# Substitutions in a minibinder against a bacterial tRNA methyltransferase

A helical proline lies at the centre of the site considered here, on bacterial tRNA (cytidine(34)-2'-O)-methyltransferase. Its ring offers a compact nonpolar surface to a helical minibinder of 65 residues. All structures and changes in binding described below come from computational prediction, and none has been measured experimentally.

Target sequence: MFTLTLIEPEIPPNTGNIARLCAATGTRLEVVGPIGFSMDDKAVKRAGLDYWDQVDLLRILDKASFLDGLNPEQCHFFSTKALTPYHQAKYQPGDRLIFGAETRGLGPEILARFAHKTVLVPIFNPKVRSLNLSNTAALALYEALRQTGALDQPCW

Starting binder sequence: LLEELRAFHGDPERTVRFVRDLGAFLRRNLGFSERESDEVAADVFVAILARHIRLEREDRRRRGQ

Modelled complex:
């Protein structure tokens, strides 16, 4: 089982869409640090539809303590500023896939602290700076599932 | 994964201190906002890291590795 971790997400529909992704795949969702919207926000609820009760959601308020408790070898930090393409990382069951805020990303301190575990999703048009957070989360999760053989399991 | 990243990142506390100090310098001395200073500090750090990896790879090639 993987965990998707959102550090200080800013845009309610993205969080809701990622919750639906997590429900569909049996993935834990962590939301870390202060956020500017309520998880009861209409846009968050609408994006998650009827699947919210299927999500293993953890709300973690203390960002610094969360980061201090991580085992970096079990984490993959997604950043457009990283140097390693995400598909070249090795994913193991139990790993965290960690994403920053939509407009701020992870920030310089997280990037510097965990540089050896940062990865990017390649973008081949220099006029496009980033993908939508929910798209990046889906790409990341399904590469991890592919590498660990999870996609070869029977589905309904 | 790049093994050069692991070698470079042997002391994360010093690296974090570097980017923090750079951000503060940009805000105090050049008038950058928090967002601008964060963006620049991240870009500078990655540029240094990328250059270091390139030089390490060139050095290994000259030694036949």
């Amino acid at each position: 089982m993987f965990t998707l971790t959102l550090i200080e997400p800013e845009i309610p529909p993205n969080t809701g869409n990622i919750a639906r992704l997590c429900a569909a795949t049996g993935t834990r969702l962590e939301v870390v640090g202060p956020i500017g919207f309520s998880m009861d926000d209409k846009a968050v609820k609408r994006a998650g539809l009827d699947y919210w009760d299927q999500v293993d959601l953890l709300r973690i308020l203390d960002k610094a303590s969360f980061l201090d408790g991580l085992n970096p070898e079990q984490c993959h930090f997604f950043s457009t500023k990283a140097l390693t393409p995400y598909h070249q990382a090795k994913y193991q069951p139990g790993d965290r896939l960690i994403f920053g805020a939509e407009t701020r990303g992870l920030g310089p301190e997280i990037l510097a602290r965990f540089a050896h575990k940062t990865v990017l999703v390649p973008i081949f048009n220099p006029k496009v700076r980033s993908l939508n957070l929910s798209n990046t989360a889906a790409l990341a999760l399904y590469e991890a599932l592919r590498q660990t053989g999870a996609l070869d399991q029977p589905c309904w | 994964l790049l093994e050069e990243l692991r070698a470079f990142h042997g002391d994360p506390e010093r690296t974090v201190r570097f980017v923090r100090d750079l951000g503060a310098f940009l805000r105090r001395n050049l008038g950058f906002s928090e967002r601008e200073s964060d963006e620049v500090a991240a870009d500078v750090f990655v540029a240094i890291l990328a250059r270091h990896i390139r030089l390490e790879r060139e050095d290994r090639r000259r030694r036949g590795q």

In the starting model, this proline, target P108, is surrounded by V19 from the binder's second helix and D38, A41 and A42 from its third. The second helix also lies against target E109, A112 and R113. The third covers target L111 and A115 and the loop residues K81 and L83. Each trial alters the template, meaning the best design so far, and is compared with it. The starting design is the first template.

## Trial 1: D38T and D43P

With D38T and D43P, predicted affinity decreases sharply, and the template is kept. In the template's third helix, D38 rests against target P108 and D43 forms a salt bridge with target K81. The variant cannot be placed reliably on the target. Proline removes a charge and tends to break helices, making D43P a plausible cause, although the substitutions are not tested separately.

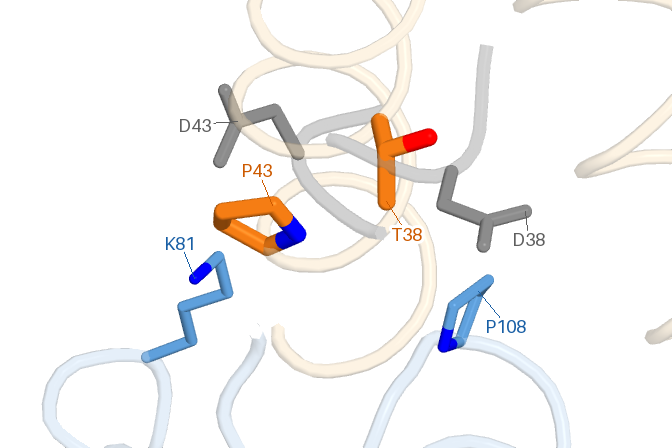
Binder substitutions D38T and D43P near target K81 and P108, with old side chains in gray, new ones in orange and target residues in blue. In every panel, a dashed line is a polar contact in that particular model; only those that persist from model to model count as bonds in the text.

## Trial 2: L2H and F45H

Combining L2H and F45H produces a large decrease in predicted affinity, so neither is retained. Binder L2, in the first helix, only grazes target T84, whereas F45, in the third, lies against target L111, A112 and A115. No dependable binding mode emerges for the variant. A polar histidine probably suits that nonpolar patch poorly, but L2H may also contribute.

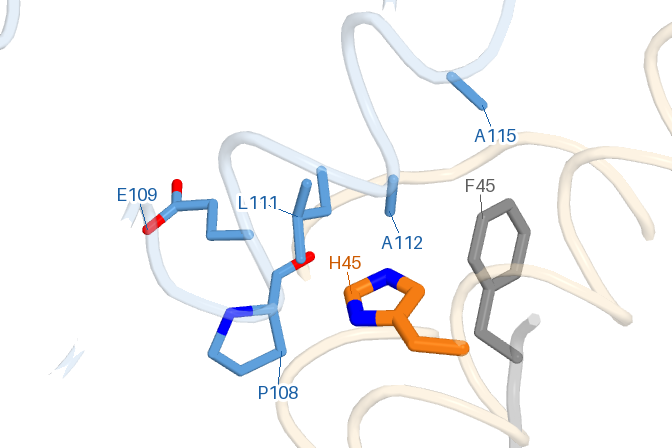
Binder F45H with target P108, E109, L111, A112 and A115.

## Trial 3: T15I and E39R

Predicted affinity falls steeply with T15I and E39R, and the pair is discarded. Binder T15, in the second helix, has marginal contact with target A112, while E39, in the third, pairs with target K81. The variant's position is uncertain. Arginine would replace an attraction to the lysine with repulsion, a reasonable explanation that this paired trial cannot isolate.

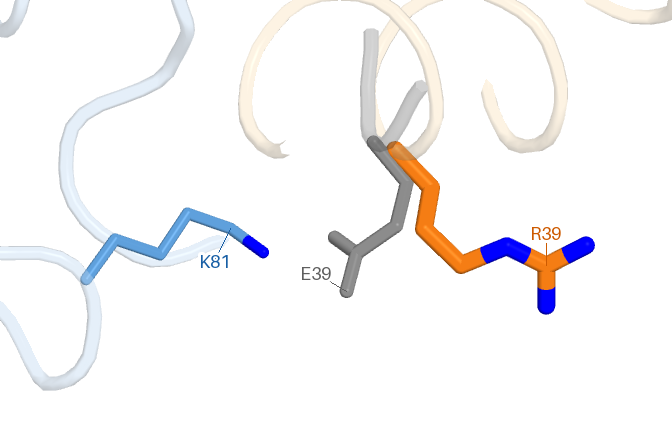
Binder E39R beside target K81, with the variant superposed on the template's pose.

## Trial 4: E39Y

E39Y alone greatly decreases predicted affinity, leaving the template unchanged. Tyrosine is uncharged and cannot reproduce the salt bridge to target K81, and the prediction finds no convincing complex. Together with the preceding trial, this suggests that binder position 39 needs its negative charge, though both replacements also add bulk.

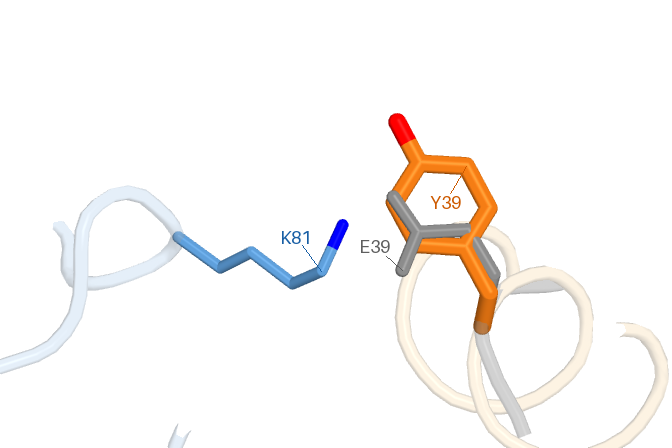
Binder E39Y beside target K81, with the variant overlaid on the template's pose.

## Trial 5: A41I

A41I leads to a large decrease in predicted affinity and is not carried forward. The methyl group of binder A41, in the third helix, sits against target P108. The variant has no reliable placement, so the cause must be inferred: the larger, branched isoleucine probably prevents the helix from approaching the proline closely.

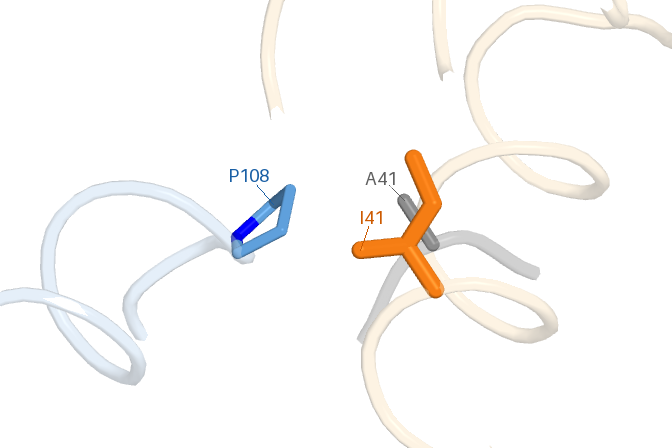
Binder A41I with target P108.

## Trial 6: T15W and V16K

When T15W and V16K enter the second helix, predicted affinity decreases strongly, and the template stands. Binder T15 originally skims target A112, while V16 nestles among target E109, A112 and R113. The new contacts cannot be assigned with confidence. Tryptophan may crowd the interface, and lysine, although it could pair with E109, would bring positive charge near R113. Either substitution could be responsible.

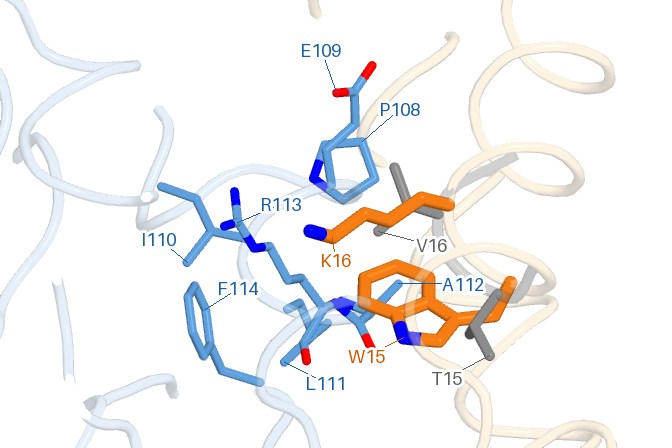
Binder T15W and V16K, superposed on the template's pose, with target residues P108 through F114.

## Trial 7: A42W and D43I

The pair A42W and D43I sharply decreases predicted affinity and is set aside. In the template's third helix, A42 fits against target K81 and P108, and D43 pairs with the lysine's charge. The variant is not docked convincingly. Crowding by tryptophan, loss of the salt bridge, or both could account for the result.

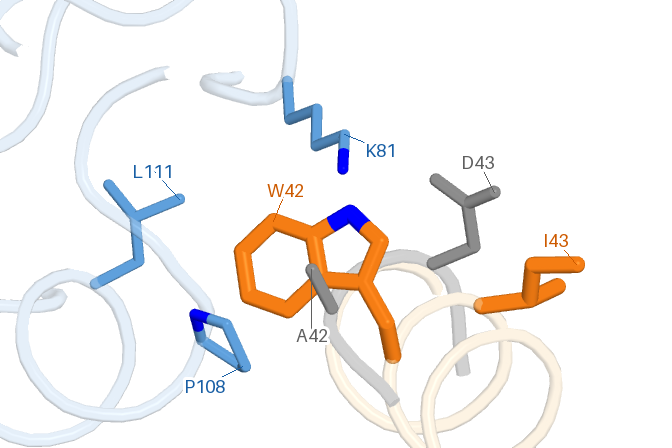
Binder A42W and D43I with target K81, P108 and L111.

## Trial 8: V46W

Predicted affinity is far lower with V46W, so valine stays. Binder V46, in the third helix, contacts target K81 and L83, offering a modest nonpolar surface suited to their hydrocarbon portions. No trustworthy arrangement is found with tryptophan, whose ring system is probably too large for the space beside this loop.

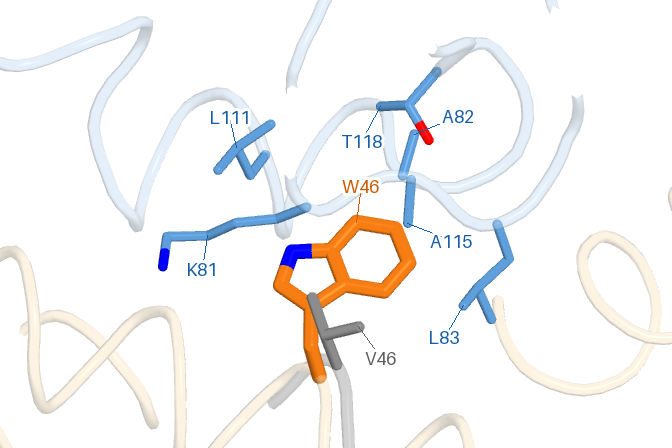
Binder V46W with target K81, A82, L83, L111, A115 and T118.

## Trial 9: V16Y

A large decrease in predicted affinity follows V16Y, and the template is retained. Valine fits against target E109, A112 and R113, whereas the tyrosine variant has no well-defined position. This trial isolates binder position 16. Consistent with the earlier variant containing lysine, it suggests that a short nonpolar side chain suits this face of the target helix better than a long one.

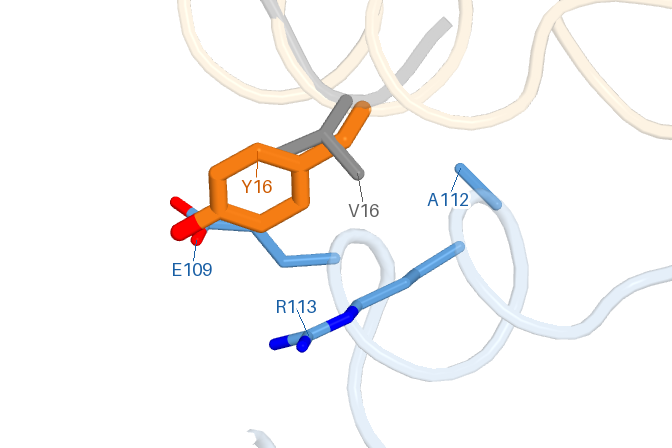
Binder V16Y, overlaid on the template's pose, with target E109, A112 and R113.

## Trial 10: A50W

A50W decreases predicted affinity and is not adopted. At this position in the binder's third helix, tryptophan touches target L83 as alanine does, but binder V46 loses its contact with that leucine. The larger ring seems to be accommodated at the expense of the neighbouring helical turn.

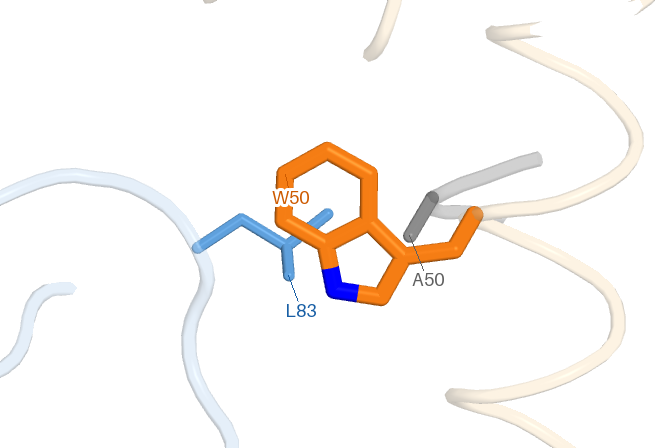
Binder A50W with target L83.

## Trial 11: L49Q

With L49Q, predicted affinity increases, and the variant becomes the template. Glutamine preserves this third-helix position's contact with target L83 and adds a hydrogen bond to the backbone of target A115. Its methylene groups can lie against a nonpolar neighbour while its amide reaches a polar partner, which probably explains the gain. The increase comes even though binder V16 loses close contact with target A112, and binder R20 no longer rests as snugly against target E109.

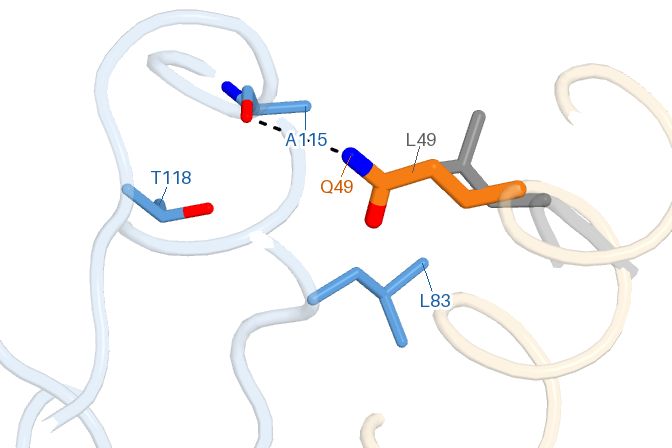
Binder L49Q with target L83, A115 and T118.

## Trial 12: H9F

H9F increases predicted affinity and joins L49Q in the template. Neither histidine nor phenylalanine at this position in the binder's first helix makes a persistent contact with the target, so the contacts do not explain the result. An effect on the binder's own packing is possible.

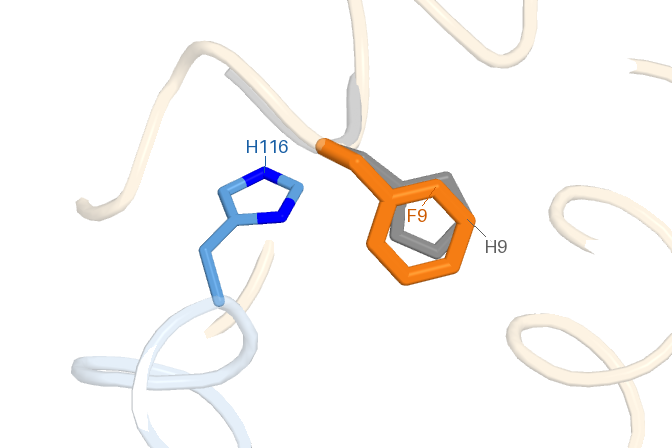
Binder H9F with target H116.

## Trial 13: A42S

Predicted affinity is essentially unchanged by A42S, and the template keeps alanine. Serine maintains the contact with target K81 but not that with target P108. Binder position 42 thus appears to tolerate a small polar side chain, which fits the possibility that size is the difficulty in the earlier variant containing A42W.

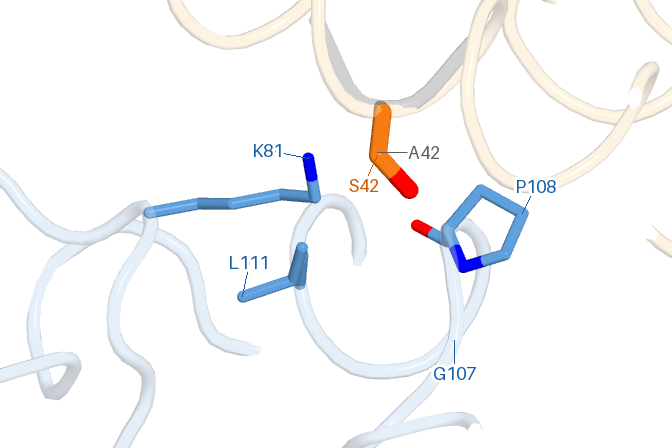
Binder A42S with target K81, G107, P108 and L111.

## Trial 14: R35N and Q49G

Together, R35N and Q49G decrease predicted affinity, and neither is kept. Binder R35, in the third helix, brushes target T103 and R104, while asparagine makes no lasting contact. Glycine at binder position 49 loses the hydrogen bond to target A115 and scarcely reaches target L83, although binder F45 gains contact with target L111. Loss of the glutamine and glycine's poor helix propensity are plausible causes, but a role for R35N cannot be excluded.

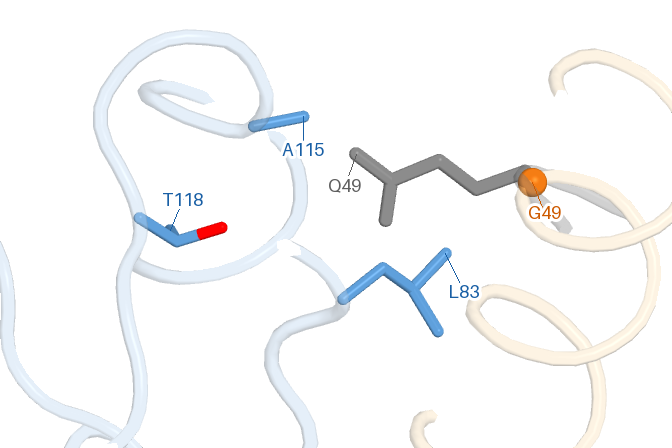
Binder Q49G with target L83, A115 and T118.

## Trial 15: D38N

D38N leaves predicted affinity about level, so aspartate remains. Asparagine has nearly the same shape and rests against target P108 as aspartate does. The charge at binder position 38 therefore seems dispensable. This is compatible with D43P driving the decrease in the first trial, although branched threonine need not behave like asparagine.

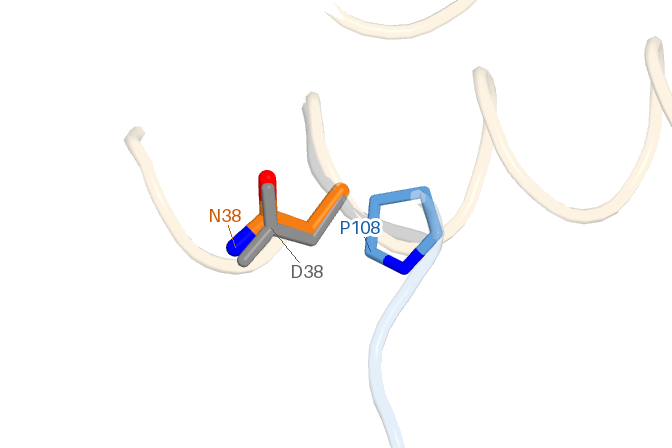
Binder D38N with target P108.

## Trial 16: N29R and F32M

Predicted affinity increases with N29R and F32M, and both enter the template. Binder position 29 lies in the second helix and position 32 in the following loop. Neither engages the target consistently before or after substitution. The contacts offer no explanation, and the gain cannot be assigned to either change alone.

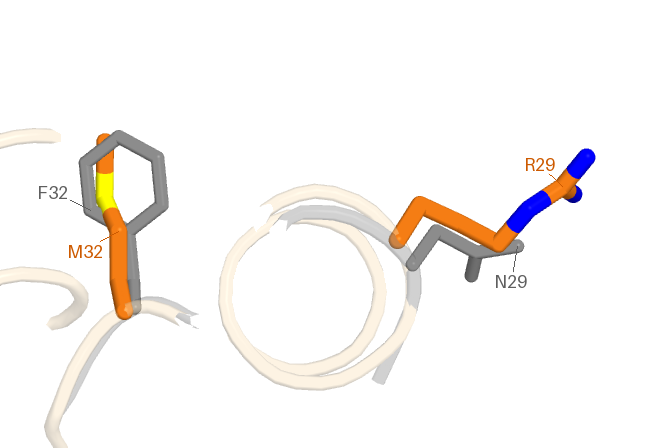
Binder N29R and F32M, with no target residue near enough to be drawn.

## The design carrying H9F, N29R, F32M and L49Q

The best design overall combines H9F, N29R, F32M and L49Q. Its predicted affinity is far higher than that of the starting design, and its interface is modelled with confidence.

Final binder sequence: LLEELRAFFGDPERTVRFVRDLGAFLRRRLGMSERESDEVAADVFVAIQARHIRLEREDRRRRGQ

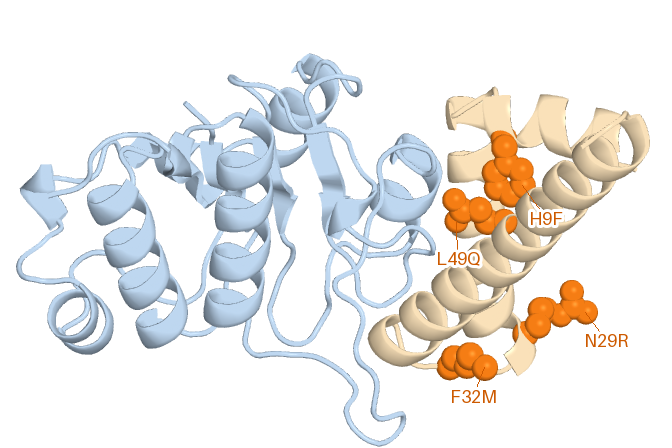
The final complex, with the target in pale blue, the binder in pale orange and the side chains that differ from the start as orange spheres.

## What the predictions favor at this site

The predictions favor compact side chains against the target helix that carries P108. Binder V19, A41 and A42 surround the proline, and V16 meets target E109 and R113. Isoleucine at binder position 41 and tyrosine at 16 are strongly disfavored, whereas serine at 42 and asparagine at 38 are tolerated. Binder F45 covers target A112 and A115 and is probably best kept nonpolar, though the evidence comes from a paired substitution.

Beside target K81, the models favor acidic residues at binder positions 39 and 43, with the clearer evidence for E39. Binder R20 supplies the complementary charge to target E109 but is untested. Around target L83, the preferred binder residues are the small, nonpolar V46 and A50, along with Q49, which also hydrogen bonds to the backbone of target A115.

Overall, the predictions argue against bulky aromatics at binder positions 16, 46 and 50, against removing negative charge near target K81, and probably against proline or glycine within the third helix. They also favor F9 and the R29 and M32 pair in the binder, so positions without steady target contact merit attention as well.